The starting design is an antibody Fv set against a type II toxin-antitoxin system toxin of the RelE/ParE family, from Acidobacteriota. Its heavy chain (HC) lays one loop against a hydrophobic patch of the toxin, while its light chain (LC) meets the start of a neighbouring helix. All structures and effects on binding described here are computer predictions, not measurements.

Target sequence: MRRIVFSAEAKSDIRAIPQHIAMNILAAIHRFAEHGIGDVKELRGEAGEKRLRVGDYRVRFTEEHPQTLHIHTVRNRKDAYR

Starting design: VH: EVQLVESGGGLIQPGGSLRLSCAASGFILSSNTISWVRQAPGKGLEWVSVILPLGITAYADSVKGRFTISRDNSKNTLYLQMSSLRAEDTAVYYCARNGFIGDGYWGQGTMVTVSS VL: DIQMTQSPFTLSASVGDRVTITCRASQSISKFLNWYQQKPGKAPKLLIYAASTLQSGVPSRFSGSESGTDFTLTISSLQPEDFATYYCQQNYKVESTFGQGTKVEIK

The predicted pose of the binder on its target:
Amino acid sequence: MRRIVFSAEAKSDIRAIPQHIAMNILAAIHRFAEHGIGDVKELRGEAGEKRLRVGDYRVRFTEEHPQTLHIHTVRNRKDAYR
Amino acid sequence: EVQLVESGGGLIQPGGSLRLSCAASGFILSSNTISWVRQAPGKGLEWVSVILPLGITAYADSVKGRFTISRDNSKNTLYLQMSSLRAEDTAVYYCARNGFIGDGYWGQGTMVTVSS
Amino acid sequence: DIQMTQSPFTLSASVGDRVTITCRASQSISKFLNWYQQKPGKAPKLLIYAASTLQSGVPSRFSGSESGTDFTLTISSLQPEDFATYYCQQNYKVESTFGQGTKVEIK
Repeated sequence: MRRIVFSAEAKSDIRAIPQHIAMNILAAIHRFAEHGIGDVKELRGEAGEKRLRVGDYRVRFTEEHPQTLHIHTVRNRKDAYR
Repeated sequence: EVQLVESGGGLIQPGGSLRLSCAASGFILSSNTISWVRQAPGKGLEWVSVILPLGITAYADSVKGRFTISRDNSKNTLYLQMSSLRAEDTAVYYCARNGFIGDGYWGQGTMVTVSS
Repeated sequence: DIQMTQSPFTLSASVGDRVTITCRASQSISKFLNWYQQKPGKAPKLLIYAASTLQSGVPSRFSGSESGTDFTLTISSLQPEDFATYYCQQNYKVESTFGQGTKVEIK
């Protein structure tokens, strides 16, 4: 299983999300890190940033190498485009 | 048989440090949300700190910067490192599994007394 | 922080009485409210979760209800073992705050 590292922003994002939703998001991150399973798309731009879709939320992350996921932000889809 | 057993309480002087432990059995600690909750003698319940799966933490304002929640997954044990202790930190400290669906398991508590 | 305002602070009642305890949240918490019972020297015991769902093994005389940000614990016919302190807790946010408690005493 890959190691998961959260940015300060991602931690703050998680704390602001209702707990039952946050738990679903954390479970989805864990499944992706362990099994490569999830609704993942590569984002346009530099650094190979991707997003994992969990309901109305988007987890933006990068993969440093096969052992580490860096979680950058966790935002509601609607809030991210306003 | 879910069990949570707190330990490490005792008498400490103001400004001192103390580490509480919560040994969990019957479930995987790292897959659950676990909190420290305290109760001063004759007072109500006060949430202190929480650790979520994947290591996300939060703290009550009254303890922020003084207390650190952590866990050791290999020992299935939760910790509360307390420093710069004050008289108002005197309480029974409980660890509790804060489930969303009917799984409110609590330990029996460990007493921390902060007094000269 | 979500403030949980619980009332009354103390309640005197007789065996057989209908007892009502209320809790108000400072913002919407959906259904994510727990009720606990605590007896002296014991850890709290979960009675009701998700505002209205009885925990396994809890007598049916306990019930919970919600209206907006107002939540109610009701004991339909108070029994001798129900004299205790009751707490509400929101678990909507990770900072899962409690009400100040309601002590139910014998009249």

Numbering runs sequentially along each chain, and residues without an HC or LC label belong to the target.

In CDR-H2, HC Leu54 sits among Ile4 and Phe6 from a strand and Leu26, Ile29 and His30 from a helix. Around it, HC Leu52 touches Leu26, HC Pro53 touches Met23 and Leu26, and HC Ile56 lies against Phe6 and Ile14. The backbone of HC Thr57 hydrogen-bonds to Arg15.

At the start of the helix, HC Phe100 of CDR-H3 covers Gln19 and His20, and LC Phe32 of CDR-L1 also meets His20. CDR-L3 surrounds Gln19, with hydrogen bonds from the LC Ser96 side chain and the backbones of LC Asn91, Tyr92 and Lys93, and a packing contact from LC Val94. LC Tyr92 also rests against Pro18, and LC Lys93 bonds to the backbone of Ala16.

Round 1 combines HC L54K, I56P and F100I, and the variant underperforms the starting design in silico by a wide margin. No reliable binding arrangement emerges, so the new contacts are unknown. Lysine brings a charge to a largely hydrophobic patch, and proline constrains the loop where isoleucine meets Phe6 and Ile14. Either could be costly, as could losing the ring beside His20.

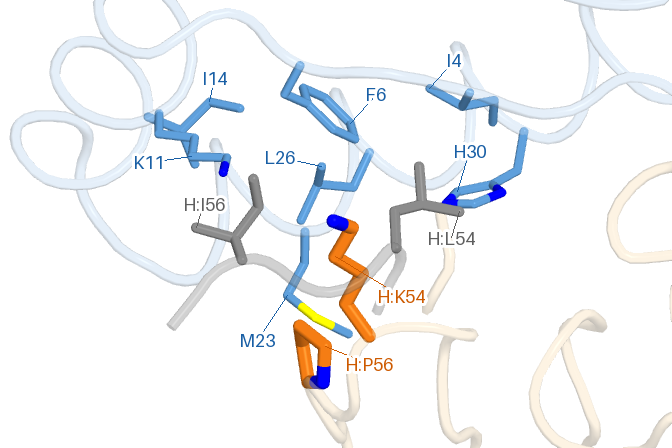
HC L54K and I56P near target Ile4, Phe6, Ile14, Leu26 and His30, with old side chains in gray, new ones in orange and target residues in blue. These views use one predicted model apiece and draw its polar contacts as dashes; the text goes by what most predictions agree on, which may be fewer bonds.

Round 2 makes HC L54I, I56M and F100I, and is far inferior by the score. Again the model cannot place the antibody with confidence. All the new side chains are hydrophobic, so greasiness alone is evidently not enough. Shape may matter: isoleucine branches closer to the backbone than leucine, and methionine is longer and more flexible than isoleucine.

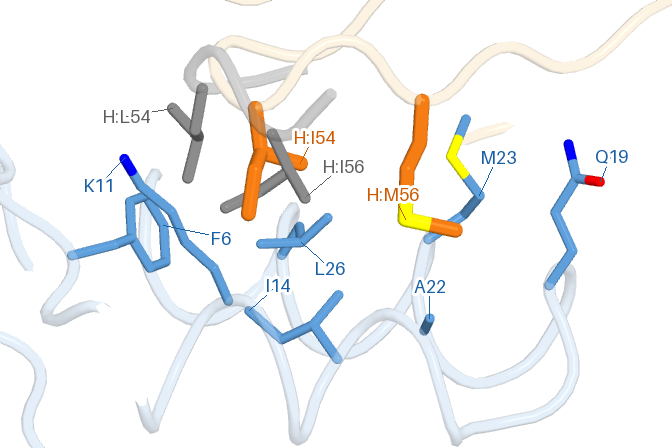
HC L54I and I56M with target Phe6, Ile14, Met23 and Leu26.

In round 3, HC L54V with LC F32N underperforms badly in silico. The docking is too uncertain to yield contacts. Valine may be too short to reach across the patch from Ile4 to His30, and asparagine removes the aromatic face offered to His20, so both parts of the interface may suffer.

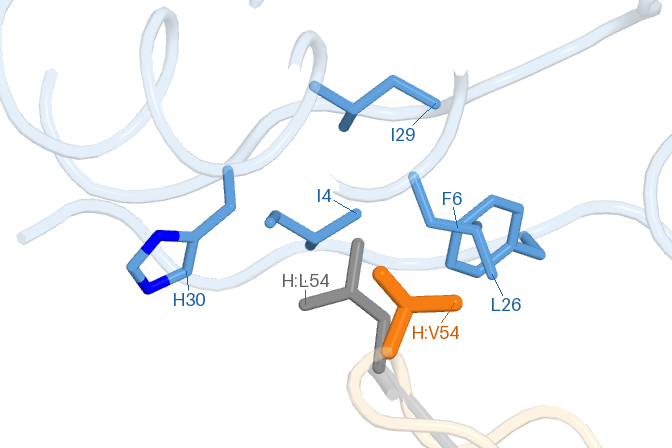
HC L54V, laid onto the earlier design's pose, with target Ile4, Phe6, Leu26, Ile29 and His30.

Round 4 brings HC A58L, HC N98Q and LC Y92T, and the result is much inferior by the score. HC Leu58 makes fuller contact with Arg15 than alanine did, while HC Gln98, like the asparagine before it, only grazes Gln19. LC Thr92 keeps the backbone bond to Gln19 but loses Pro18.

The antibody also shifts. HC Leu52 gains Met23 and HC Ile56 gains Leu26, but the latter leaves Ile14, and the bond from HC Thr57 to Arg15 disappears. The new packing apparently fails to repay these losses.

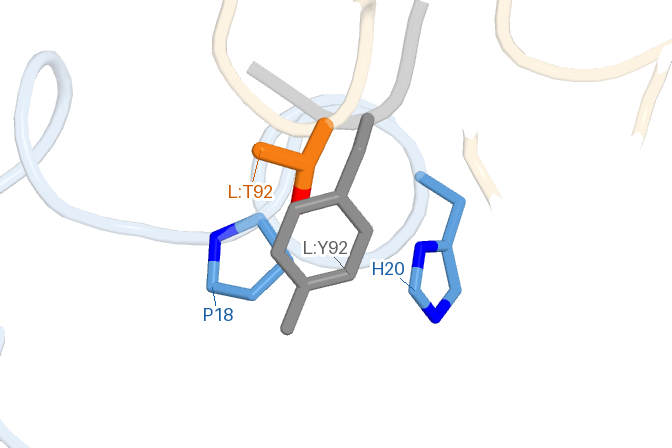
LC Y92T beside target Pro18 and His20.

Round 5 alters CDR-H2 with HC P53V, L54Y and I56R, and heavily underperforms the incumbent, the best design so far, in silico. No dependable pose is found. The mutations remove a proline that may shape the loop, put a large ring in leucine's place, and bring a charge toward Phe6 and Ile14. Their separate effects cannot be told apart.

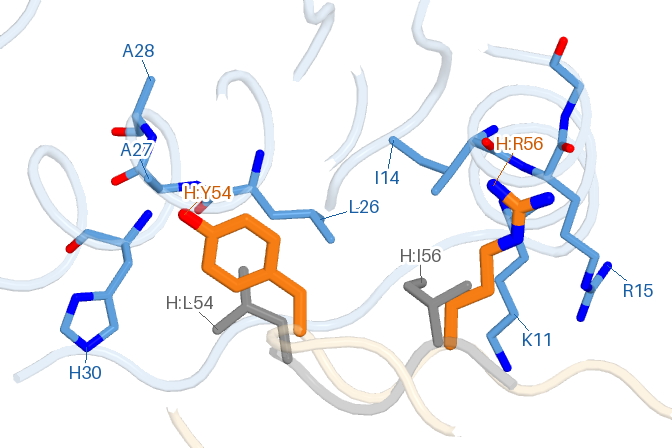
HC L54Y and I56R, laid onto the earlier design's pose, with target Lys11, Ile14, Arg15, Leu26 and His30.

Round 6 introduces LC F32W, K93R and V94I, and the variant is superior by the score. LC Trp32 still lies against His20 and adds a hydrogen bond that phenylalanine's side chain cannot make. LC Arg93 exchanges lysine's bond to the Ala16 backbone for packing against that residue, and keeps its own backbone bond to Gln19. LC Ile94, one carbon larger than valine, reaches Arg15 as well as Gln19.

The gain plausibly comes from extending contacts while preserving the bonds around Gln19, though no single mutation can be credited. All three are carried forward in the new incumbent.

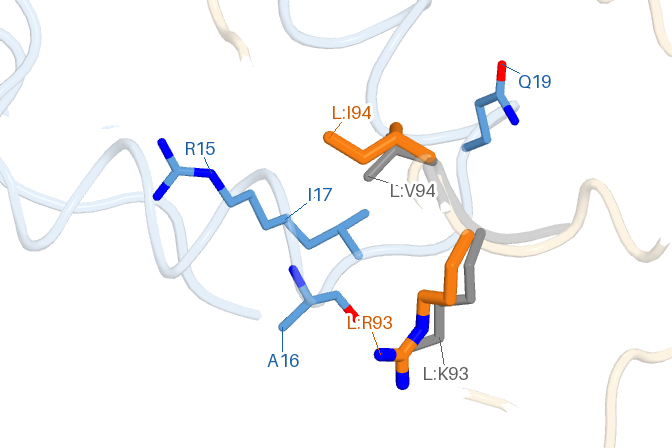
LC K93R and V94I with target Arg15, Ala16, Ile17 and Gln19.

With HC L52F and T57I, round 7 greatly underperforms the incumbent in silico. HC Phe52 keeps Leu26 and adds Gln19, and HC Ile57 retains the backbone bond to Arg15. These contacts do not explain the drop. The ring may crowd a spot that suits leucine, or threonine's hydroxyl may be missed.

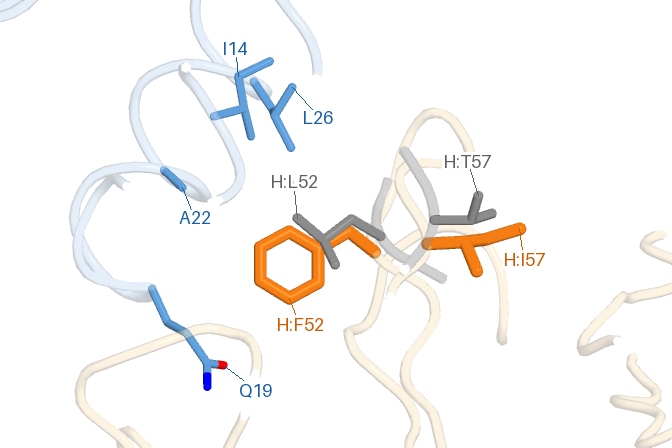
HC L52F and T57I with target Ile14, Gln19, Ala22 and Leu26.

Round 8 tests HC P53T, HC T57Y and LC R93Y, which together are inferior by the score. HC Thr53 loses proline's contact with Met23 and only brushes Leu26. HC Tyr57 keeps the backbone bond to Arg15. LC Tyr93 keeps its bond to Gln19 and spreads from Ala16 onto Ile17 and Pro18. That broader coverage may be outweighed by looser CDR-H2 packing, although either tyrosine could carry a cost of its own.

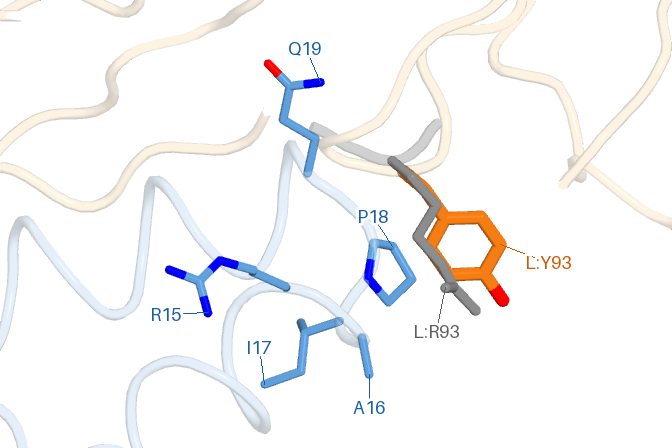
LC R93Y along the target stretch from Arg15 to Gln19.

In round 9, HC L54N and A58Y prove far inferior by the score. Of leucine's partners, HC Asn54 keeps only Leu26. HC Tyr58 goes beyond alanine's light touch on Arg15, lying against both Lys11 and Arg15 and bonding to the Lys11 backbone.

Nearby, HC Leu52 trades Leu26 for Met23, and LC Ile94 also gains Met23. HC Pro53 loses Met23, HC Ile56 loses Ile14, and HC Lys64 comes close to the like charge of Arg15. A reasonable inference is that added contacts at the edge cannot replace a well-filled hydrophobic patch.

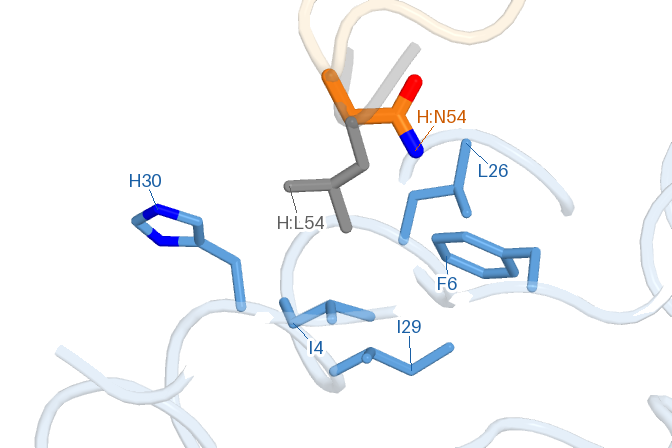
HC L54N with target Ile4, Phe6, Leu26, Ile29 and His30.

Round 10 makes the single mutation LC W32Y, which outperforms the incumbent in silico. Tyrosine, like tryptophan, both lies against His20 and hydrogen-bonds to it, so the contacts alone do not account for the difference. The smaller ring may fit more easily, or its hydroxyl may offer a better bonding angle. LC Tyr32 is carried forward.

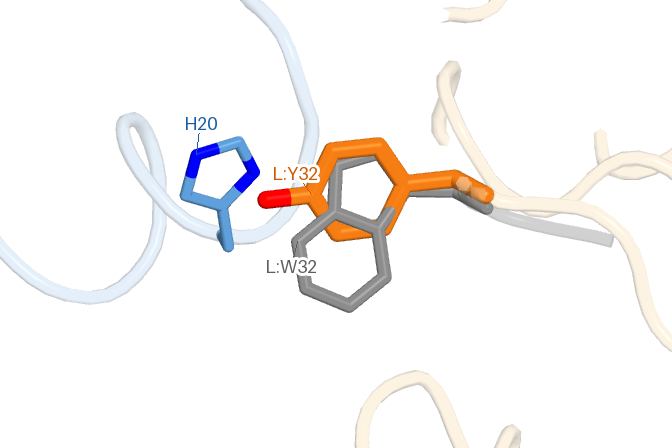
LC W32Y beside target His20.

Round 11 joins HC N32W, HC L54K and LC Y92S, and is markedly inferior by the score. The prediction settles on no trustworthy complex. Lysine again replaces the leucine in the hydrophobic patch, serine removes the ring over Pro18, and tryptophan adds bulk where asparagine only skimmed Met23. Any of these could contribute.

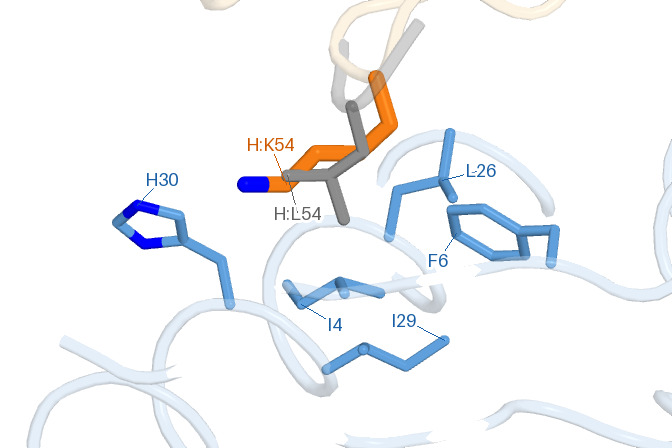
HC L54K with target Ile4, Phe6, Leu26, Ile29 and His30.

In round 12, HC N32H alone is about level with the incumbent by the score. Asparagine's faint contact with Met23 gives way to no consistent target contact, suggesting that this CDR-H1 residue contributes little to predicted binding. The mutation is not kept.

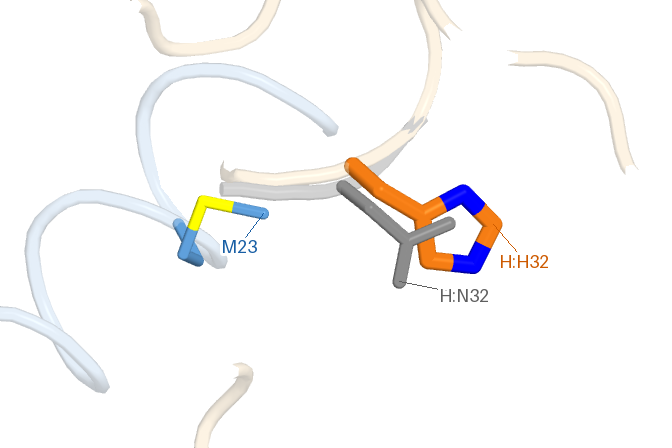
HC N32H near target Met23.

Round 13 changes its neighbour with HC S31L, and performs much like the incumbent in silico. Leucine, like serine, only grazes Met23. The added hydrophobic surface seems to find little to bury itself against, and serine stays.

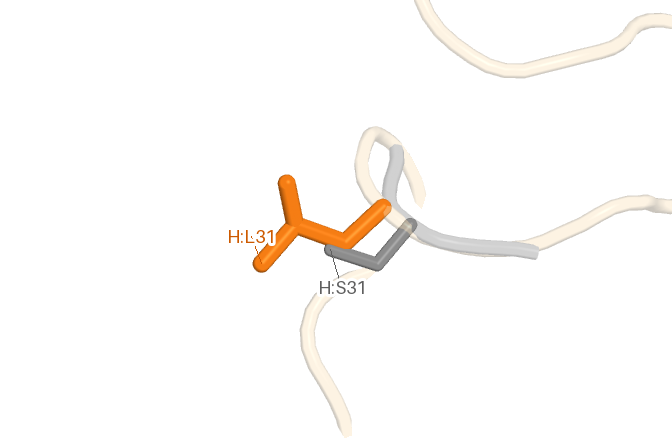
HC S31L, with no target residue close enough to be drawn.

LC I94Y, in round 14, underperforms sharply in silico. Tyrosine keeps Gln19 but exchanges Arg15 for Ala22. LC Arg93 gains Ile17, and LC Glu95 forms a salt bridge with Arg15, yet these additions do not rescue the variant. Since the mutation stands alone, the cost belongs to it. The space by Arg15 and Gln19 probably suits a compact branched side chain such as valine or isoleucine better than a long polar-tipped ring.

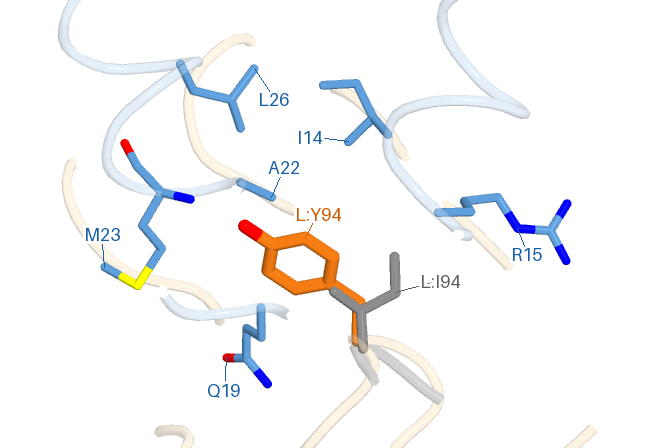
LC I94Y with target Arg15, Gln19, Ala22 and Met23.

Round 15 pairs HC F100L with LC Y92W, and outperforms the incumbent in silico. In the incumbent, HC Phe100 touches His20 and Met23, whereas leucine touches Gln19 and His20. LC Trp92 preserves both the Pro18 contact and the backbone bond to Gln19, and its larger ring also reaches His20. Together they appear to enclose the start of the helix more snugly, though their shares are unknown. Both are kept.

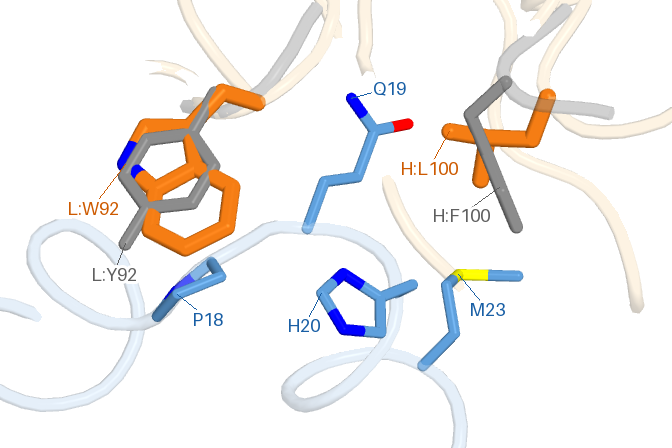
LC Y92W and HC F100L with target Pro18, Gln19, His20 and Met23.

This variant is the best design overall, far superior to the start by the score, and its interface is predicted with confidence. It carries HC F100L and LC F32Y, Y92W, K93R and V94I. In this model, LC Arg93 also bonds to the Arg15 backbone, and HC Ile56 also touches Leu26.

Final design: VH: EVQLVESGGGLIQPGGSLRLSCAASGFILSSNTISWVRQAPGKGLEWVSVILPLGITAYADSVKGRFTISRDNSKNTLYLQMSSLRAEDTAVYYCARNGLIGDGYWGQGTMVTVSS VL: DIQMTQSPFTLSASVGDRVTITCRASQSISKYLNWYQQKPGKAPKLLIYAASTLQSGVPSRFSGSESGTDFTLTISSLQPEDFATYYCQQNWRIESTFGQGTKVEIK

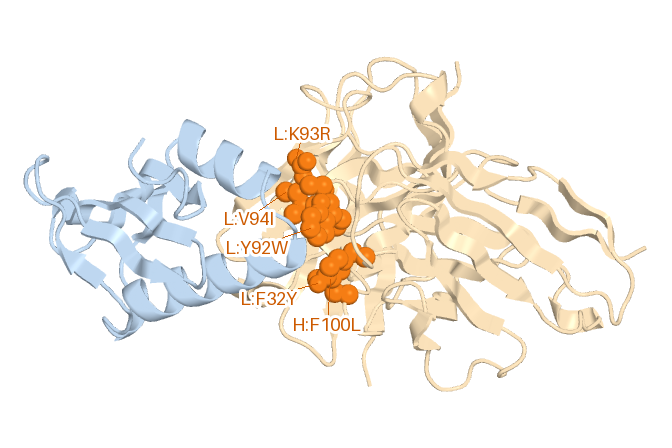
The whole final complex, with the target in pale blue, the binder in pale orange and the side chains that differ from the start as orange spheres.

Against this target, the predictions favor a closely fitted hydrophobic loop on the patch formed by Ile4, Phe6, Ile14, Met23, Leu26, Ile29 and His30. That means HC Leu54 flanked by Leu52, Pro53 and Ile56, with the HC Thr57 backbone bonded to Arg15. Every variant that replaces HC Leu54 fares far worse, although each also carries other mutations.

Around Pro18, Gln19 and His20, they favor intact CDR-L3 hydrogen bonds surrounded by fuller packing. LC position 32 does best with an aromatic ring that can bond to His20, tyrosine ahead of tryptophan. The favored combination adds a large aromatic at LC 92, arginine at LC 93, a compact branched residue at LC 94 and leucine at HC 100.

The predictions argue against tyrosine at LC 94 and, less directly, against charged or polar residues in the hydrophobic patch, small residues at LC 92 and extra bulk at HC 52, 57 or 58. The single changes at HC 31 and 32 offer no gain. New contacts count for little in these models unless the fit at the hydrophobic patch and around Gln19 is preserved.